# Recognition of a bleomycin resistance family protein by an antibody Fv

The target, a bleomycin resistance family protein from Bacteroidaceae: MTYQNLTPNLMVADVAKTIEYYEKVLGFETIMSVPCDEKLVFAIVQSNNIMLMFQDEQSLKAEYPQLAECDYKAGLTLYIHVDNILSLYEQLKNQARIVKELHTTFYGSQDFVIEDCNNYILTFSQDK

The starting Fv: VH: EVKLQQSGAELARPGTSVKLSCKASGYTLMDLNMQWIKQRPGQGLEWIGAVNAYTGFARFSQKFKGKATLTADKSSSTAYMQLSSLSSEDSAVYFCARYRLIDITELKFTWGYWGQGTSVTVSA VL: DIVMTQSQKFMSTSIGDRVSITCKASQNIGDYLAWYQQKPGQSPKLLIYSATSRHTGVPDRFIGSESGTDFTLTISNMQSEDLADYFCQQLLYNDKAFGAGTKLELK

Backbone model:
Amino acid sequence: MTYQNLTPNLMVADVAKTIEYYEKVLGFETIMSVPCDEKLVFAIVQSNNIMLMFQDEQSLKAEYPQLAECDYKAGLTLYIHVDNILSLYEQLKNQARIVKELHTTFYGSQDFVIEDCNNYILTFSQDK
Amino acid sequence: EVKLQQSGAELARPGTSVKLSCKASGYTLMDLNMQWIKQRPGQGLEWIGAVNAYTGFARFSQKFKGKATLTADKSSSTAYMQLSSLSSEDSAVYFCARYRLIDITELKFTWGYWGQGTSVTVSA
Amino acid sequence: DIVMTQSQKFMSTSIGDRVSITCKASQNIGDYLAWYQQKPGQSPKLLIYSATSRHTGVPDRFIGSESGTDFTLTISNMQSEDLADYFCQQLLYNDKAFGAGTKLELK
């Protein structure tokens, strides 16, 4: 047995606004969405080999009742390896909420950190 | 099963505009992103751009910025492409296409749904 | 911009032959490559997704393979209904580039 793939499914307040942010600011493409009663309840976005899923809070809590009493948006962060981090930083520094400016880590990578439209923390990193 | 029905052939004069449509049917749980593709006679396929019918966000290849305008009406499941300032180089067949979920376990998507194409002829 | 190169615009073949159509990506696209078949007056039809996987209903004689940025569509035991144009497409980057196409013709 080998693990084949991992795709985060993130709880969000507004799926439509989230995919709009990821399309306009981060350059992702929405490849699937699921409407319910004039509202998007689920979507998948992709850039390169990176996929993220977003699910409406009410829909996700109905699917997993264990989440009903948890408010865990801040319980994980995403660490994303990129190429050409300087170009990405120049693109995002005026379009995204920067949490940490571009810097060199103690292990030699170049990193910067943003907060997305749902307050999820995304770290972008390029080695050397 | 998703079906994409495109509007009929267009005959236009240089300098005018045409608006093409692509209506999706046969499914309620579909992505809202519609791709548009150009094919000149005897030539290959060129991606024009895509529009998200829910957000209205349109994305274009560099070649077609300023030539094409993409819009959508989510209530009718119809996407539209307007081509402006028509010239003979715009004479082509235009396709719409959408992603299809090919493998749910690996989340593989590719363009598995295509419209039948709309012929646009621009003549003096 | 990513460029998809199909270096042979035309390929001459005979019924029953083994035919290989090549496509080269200008940069690494992983397995995010599709092959399409298009007959005159028709829309493209998906043959291969993820570089090597056949779409539902596609005959076993259609075989996709990859080596780095080089991709190949092979038709074993070519049939008359396989005479068509064949296009590759990358789906990794936002500019969804196609190859220029390869037309399969009888000798």

Residues are numbered sequentially along each chain, without an antibody numbering scheme. All structures and outcomes below were predicted by computation, and none was checked by experiment.

## The site

The target offered a strand surface rich in nonpolar side chains, including Ile31, Met32, Ile44 and Met51, with the acidic Glu29 alongside. CDR-H3 covered the nonpolar patch through VH Tyr99, Leu107 and Phe109. Target Glu29 accepted hydrogen bonds from VH Gln35 and Tyr99, formed a salt bridge with VL Lys96 and lay against VH Arg59.

CDR-H2 met the target helix bearing Ala16, Glu23 and Lys24, while VL reached the target loop at Asn48 and Asn49. Each candidate was built on, and compared with, the best design up to that point, called the template.

## VH Y54D and VH R59D

Y54D with R59D was predicted to be strongly deleterious. In the template, VH Tyr54 rested on target Ala16 and Leu40, and VH Arg59 on target Glu29. The candidate could not be placed reliably on the target. Plausibly, carboxylates suited neither a nonpolar surface nor an acidic neighbour, although their effects were not separated.

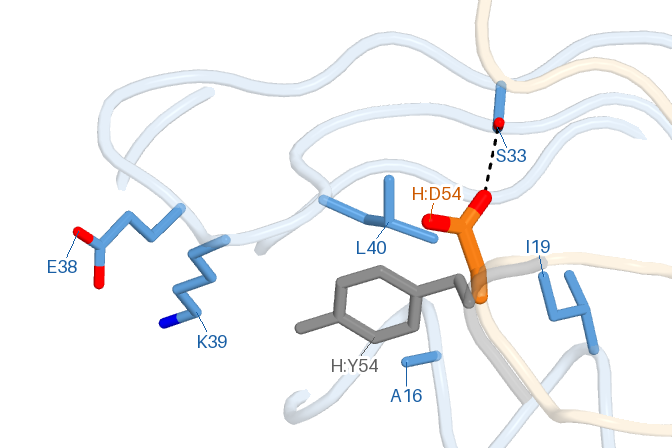
VH Y54D near target Ala16, Ile19 and Leu40, with the old side chain gray, the new one orange and target residues blue. These views use one predicted model apiece and draw its polar contacts as dashes; a bond that most other predictions lack is treated as absent in the text.

## VH Y99T and VL K96H

The candidate carrying Y99T and K96H underperformed in silico. VH Tyr99 had hydrogen-bonded to target Glu29 and covered Ile31, while VL Lys96 had paired with the same glutamate. No dependable complex emerged. A short threonine and a mostly uncharged histidine may have left that carboxylate poorly satisfied.

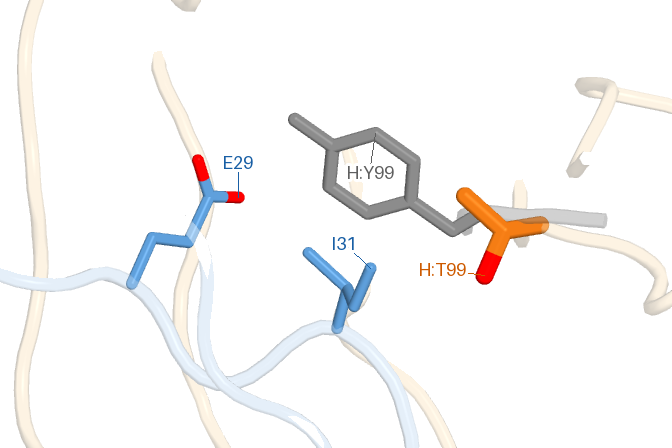
VH Y99T with target Glu29 and Ile31.

## VH N33S and VL N94Y

Together, N33S and N94Y were predicted to be neutral, and the template stood. VH Ser33 preserved the asparagine's hydrogen bond to the backbone of target Thr30, suggesting that a small polar group sufficed. VL Tyr94 gave up the bond to the backbone of target Gly27 and found no lasting partner. Elsewhere, VH Leu32 gained target Leu40 as VH Leu29 left target Val34.

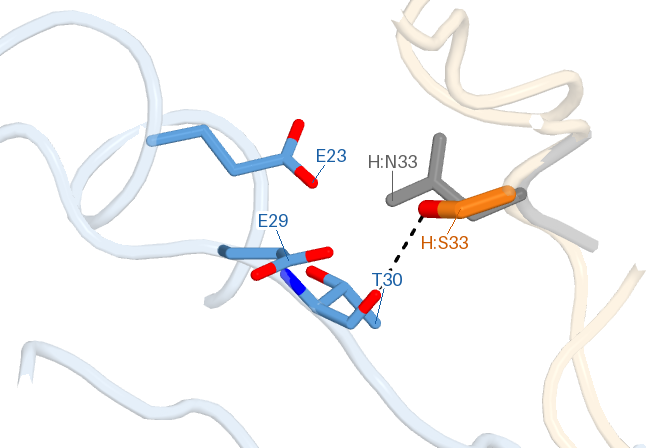
VH N33S with target Glu23, Glu29 and Thr30.

## VH Y54F and VH Y99A

Combining Y54F with Y99A was predicted to impair binding severely, and left the Fv's placement uncertain. VH Phe54 retained a ring of the kind that had met target Ala16 and Leu40. VH Ala99 had neither a hydroxyl for target Glu29 nor a ring for Ile31, making it the likelier, though unproven, cause.

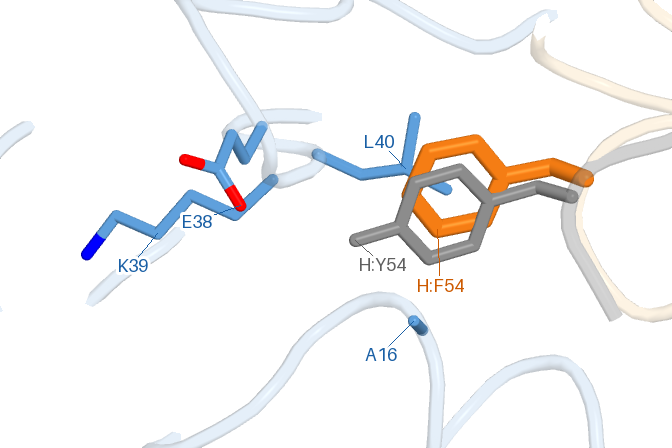
VH Y54F near target Ala16 and Leu40.

## VH D31S and VH F57Y

With D31S and F57Y, the candidate outperformed the template in silico and replaced it. VH Asp31 had only grazed target Ile31 and Met32, whereas serine settled against Ile31. VH Tyr57 lay along target Glu23 and Lys24, as phenylalanine had. Removing a charge beside nonpolar residues may have lowered the cost of shedding water, but neither mutation was examined alone.

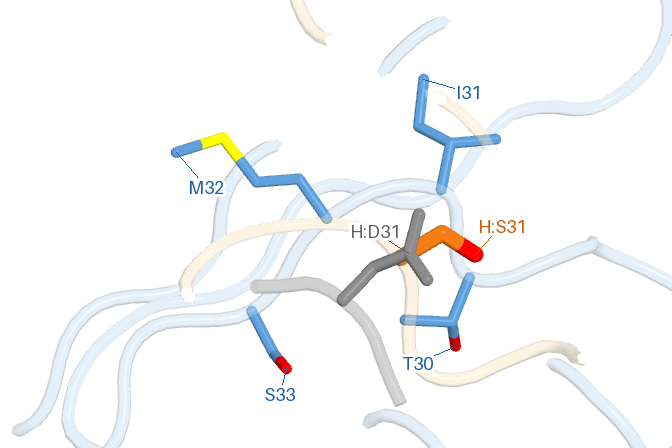
VH D31S beside target Thr30, Ile31, Met32 and Ser33.

## VH Y54L and VH L101F

The pairing of Y54L and L101F was neutral in silico and was not retained. VH Leu54 kept target Leu40 but lost Ala16. VH Phe101 reached target Met32 and Ile44, where leucine had made no consistent contact. VH Ile104 and VL Tyr32 also gained packing, while VH Leu29 and VL Leu92 lost theirs, so gains and losses may have cancelled.

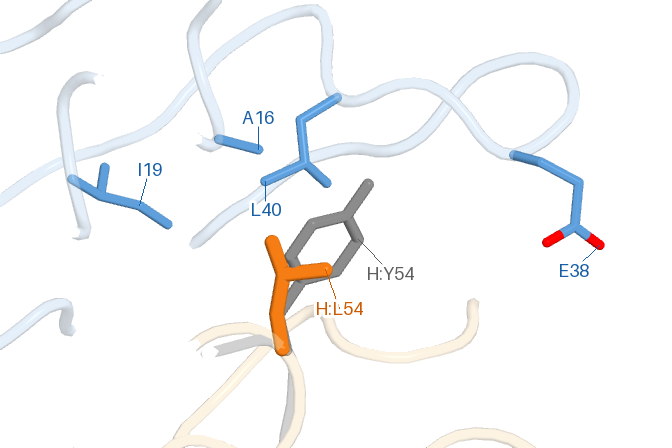
VH Y54L near target Ala16, Ile19 and Leu40.

## VH L29S and VH F109Y

L29S with F109Y was predicted to be deleterious. VH Leu29 had leaned on target Val34, but serine merely brushed target Ser33 and Pro35, and VH Ser31 lost its packing against target Ile31. VH Tyr109 kept the phenylalanine's contacts with target Ile31, Met32 and Ile44. Either a looser CDR-H1 or a hydroxyl in nonpolar surroundings could have been responsible.

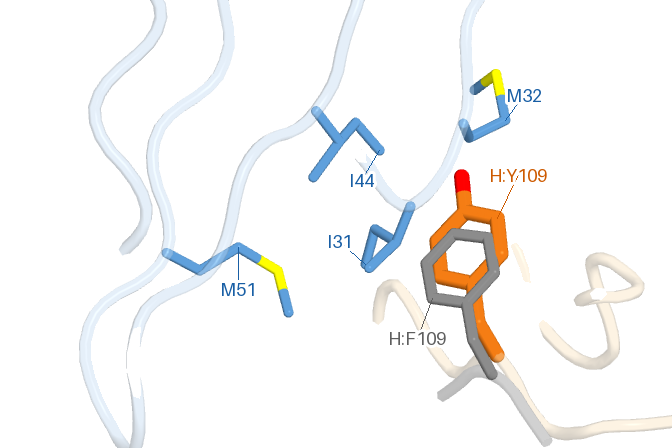
VH F109Y with target Ile31, Met32, Ile44 and Met51.

## VH L107M and VL Y93A

L107M and Y93A left predicted binding essentially unchanged and were not carried forward. VH Met107 covered target Met51 as leucine had, consistent with their similar size and nonpolar character. VL Ala93 lost most of the tyrosine's contact with target Asn48, which suggested that this contact contributed little, unless the methionine compensated.

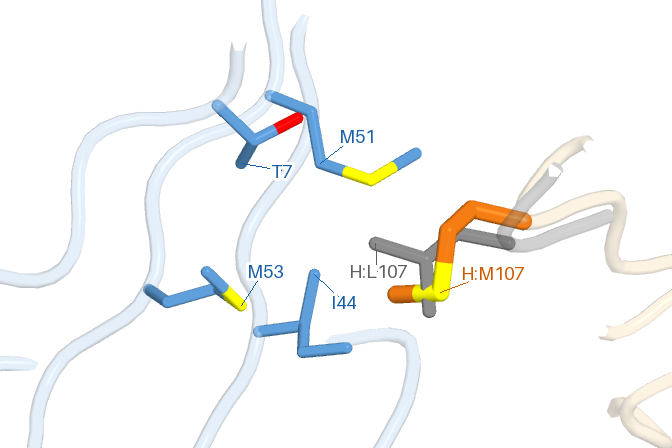
VH L107M with target Thr7, Ile44, Met51 and Met53.

## VH L29R and VH Y99F

The candidate bearing L29R and Y99F underperformed greatly in silico and yielded no trustworthy binding mode. VH Arg29 put a charge where leucine had met target Val34. VH Phe99 kept a ring but could not hydrogen-bond to target Glu29. The result fitted a need for that bond, although the arginine may also have contributed.

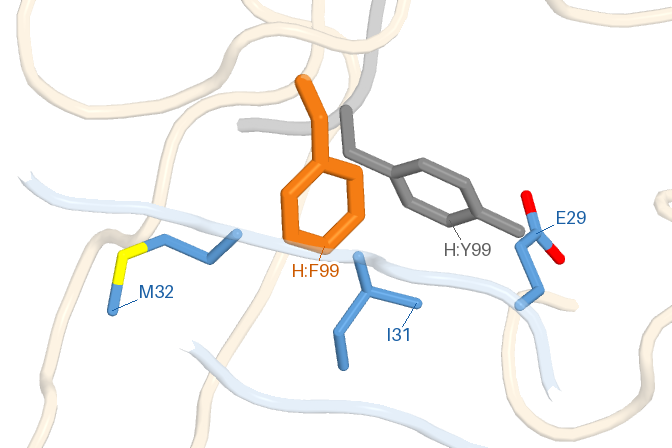
VH Y99F with target Glu29, Ile31 and Met32.

## VH Y54L and VH I102F

Y54L, now paired with I102F, was predicted to be beneficial, and both entered the template. VH Leu54 held target Ala16 and Leu40 as tyrosine had, while VH position 102 made no stable target contact before or after. These direct contacts did not explain the gain.

An indirect adjustment of the loops was possible: VH Ile104 gained target Phe42, VH Leu107 gained target Thr7 and VL Tyr32 gained target Met51, although VL Leu92 left target Asn48.

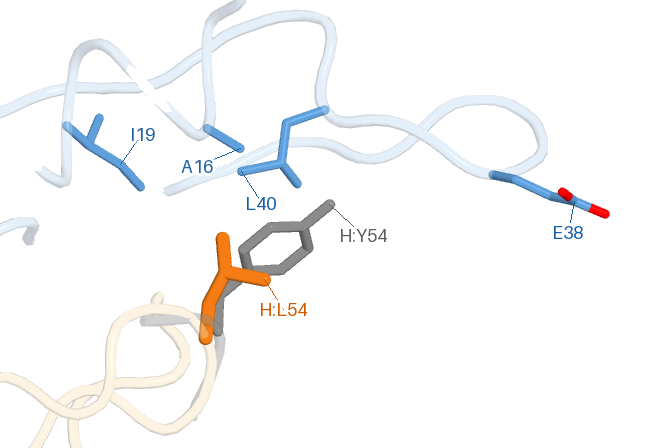
VH Y54L with target Ala16, Ile19, Glu38 and Leu40.

## VH Y57R and VH F109R

Introducing Y57R and F109R was predicted to be highly deleterious. VH Tyr57 had lain across target Glu23 and Lys24, and VH Phe109 against target Ile31. With arginines there, the complex was poorly defined. Burying a charge on isoleucine would be costly, and any attraction to target Glu23 might have been offset by the adjacent lysine.

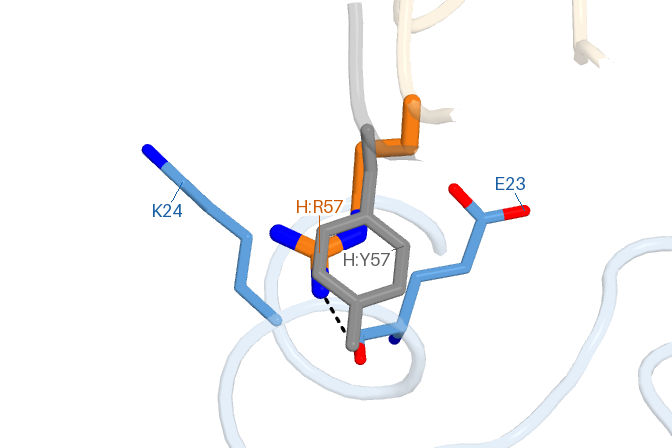
VH Y57R beside target Glu23 and Lys24.

## VH L29N and VH L101F

L29N with L101F was predicted to improve binding, and this candidate became the template. VH Leu29 had by now only skimmed target residues 32 to 34, whereas asparagine rested on target Pro35. VH Phe101 turned a marginal contact with target Met32 into packing across Ile31, Met32 and Ile44, a patch suited to a broad nonpolar ring.

VH Leu107 exchanged target Thr7 for Ile44, and hydrogen bonds formed between the VL Leu91 backbone and target Gln46, and between VL Asn94 and target Asn48. Since L101F had earlier belonged to a neutral pair, the gain may have depended on its partner or on the altered template.

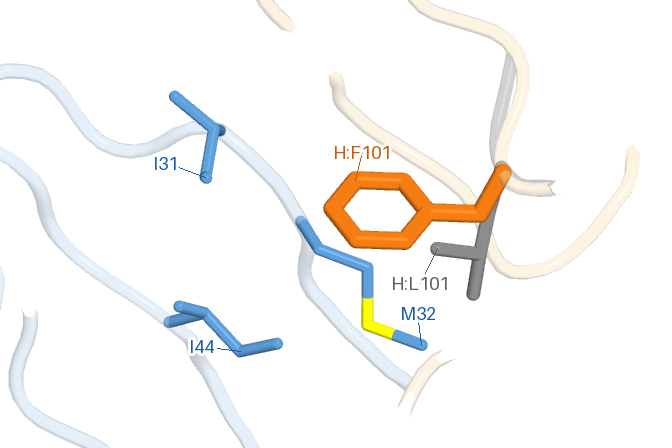
VH L101F with target Ile31, Met32 and Ile44.

## VH N33Y and VL Y93F

N33Y with Y93F underperformed by a wide margin in silico. VH Tyr33 traded the hydrogen bond to the target Thr30 backbone for one to Glu23, and spread over target Glu23, Glu29 and Thr30. VL Phe93 stayed on target Asn48, joined by VL Leu92, but VL Asn94 lost its bond there. VH Tyr99 and Leu107 lost packing on target Glu29 and Ile44, respectively. The bulky VH Tyr33 may have made its contacts at its neighbours' expense.

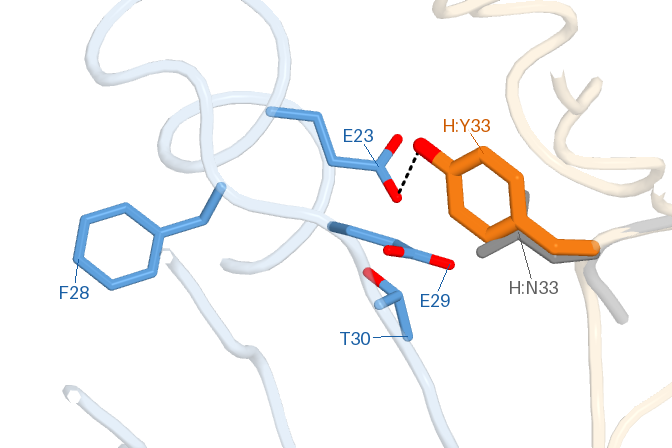
VH N33Y with target Glu23, Phe28, Glu29 and Thr30.

## VH F101V and VL K96I

F101V and K96I together were predicted to impair binding sharply, and no credible arrangement of the complex was found. Valine was probably too short to span target Ile31, Met32 and Ile44 as VH Phe101 had. Isoleucine could not supply the hydrogen bond that VL Lys96 made to target Gln46 in this template. Either loss could have dominated.

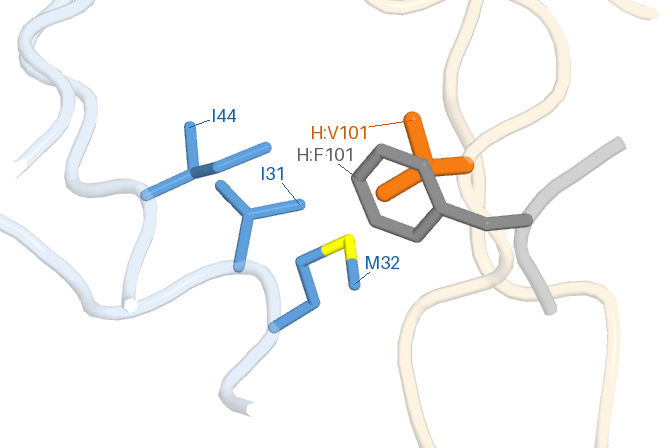
VH F101V with target Ile31, Met32 and Ile44.

## VH S31N and VL Y32R

The combination of S31N and Y32R was predicted to be deleterious. VH Ser31 touched the target only lightly in this template, and asparagine added a hydrogen bond to the target Ile31 backbone. However, VL Arg32 abandoned the tyrosine's packing on target Met51 and scarcely reached Gln46. VH Gln35 also lost its bond to target Glu29, and VH Tyr99 its packing on target Glu29 and Ile31. These losses apparently outweighed the new bond.

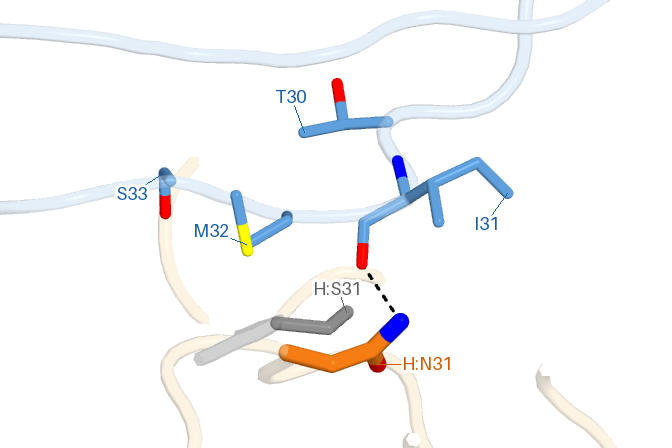
VH S31N beside target Thr30, Ile31, Met32 and Ser33.

## VH Y99R and VH I104Q

With Y99R and I104Q, the candidate underperformed in silico. VH Arg99 replaced the hydrogen bond to target Glu29 with a salt bridge and still touched Ile31, which may explain why the complex remained defined. VH Gln104 lost the isoleucine's hold on target Met32 and Phe42.

VH Asn29 and Ser31 gained hydrogen bonds to target Ser33, but VH Asn29, Leu54 and Phe101 parted from target Pro35, Leu40 and Ile44, respectively. The added polar bonds seemingly did not repay the lost packing.

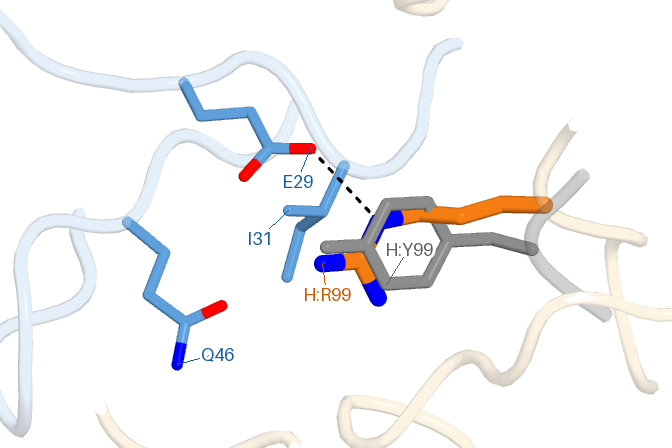
VH Y99R with target Glu29, Ile31 and Gln46.

## VH M30A and VH Y57H

M30A with Y57H was predicted to be neutral, so the template was kept. VH position 30 bonded to target Ser33 through its backbone both before and after, an interaction that needed no particular side chain. VH His57 lay on target Glu23 and Lys24 like the rings before it, and the VH Thr55 backbone gained a hydrogen bond to target Lys24.

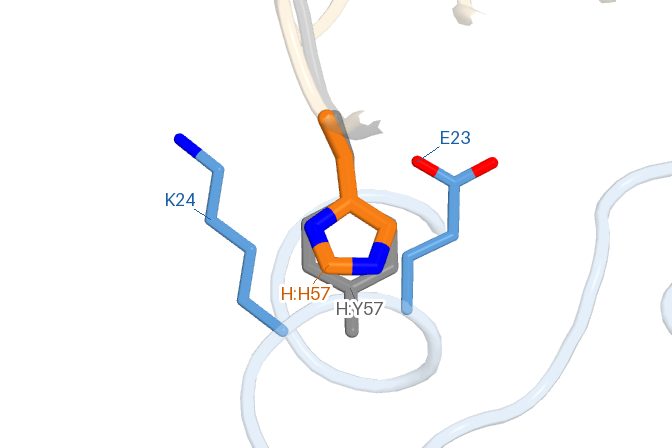
VH Y57H beside target Glu23 and Lys24.

## The resulting Fv

The best design overall: VH: EVKLQQSGAELARPGTSVKLSCKASGYTNMSLNMQWIKQRPGQGLEWIGAVNALTGYARFSQKFKGKATLTADKSSSTAYMQLSSLSSEDSAVYFCARYRFFDITELKFTWGYWGQGTSVTVSA VL: DIVMTQSQKFMSTSIGDRVSITCKASQNIGDYLAWYQQKPGQSPKLLIYSATSRHTGVPDRFIGSESGTDFTLTISNMQSEDLADYFCQQLLYNDKAFGAGTKLELK

It carried VH L29N, D31S, Y54L, F57Y, L101F and I102F, with VL unchanged. It far outperformed the starting Fv in silico, and its interface was predicted with confidence.

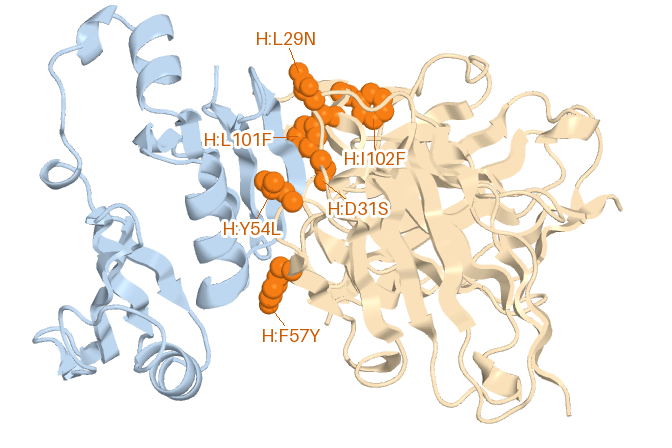
The whole final complex, with the target pale blue, the binder pale orange and side chains that differ from the start as orange spheres.

## What the target asked of a binder

Because mutations came in pairs, preferences at single positions remained inferences. The predictions favored broad nonpolar coverage of target Ile31, Met32, Phe42, Ile44 and Met51, supplied by VH Phe101, Ile104, Leu107 and Phe109 and by VL Tyr32. Methionine also served at VH 107.

Around target Glu29, they favored the polar partners VH Gln35, Arg59 and Tyr99, and every candidate that replaced this tyrosine underperformed. They also favored a small hydrogen-bonding residue at VH 33 for the target Thr30 backbone, and lysine at VL 96, which finally bonded to target Gln46.

The margins appeared more permissive. Leucine or tyrosine suited VH 54 against target Leu40, and phenylalanine, tyrosine or histidine suited VH 57 against the target helix. VH Asn29, Ser31 and Phe102 accompanied gains, while VH 30, VL 93 and VL 94 each accepted a substitution.

The predictions disfavored candidates that placed charged or more polar groups on the central nonpolar patch, an acid beside target Glu29 or Leu40, or a bulky ring at VH 33, as well as those that gained hydrogen bonds by giving up established packing.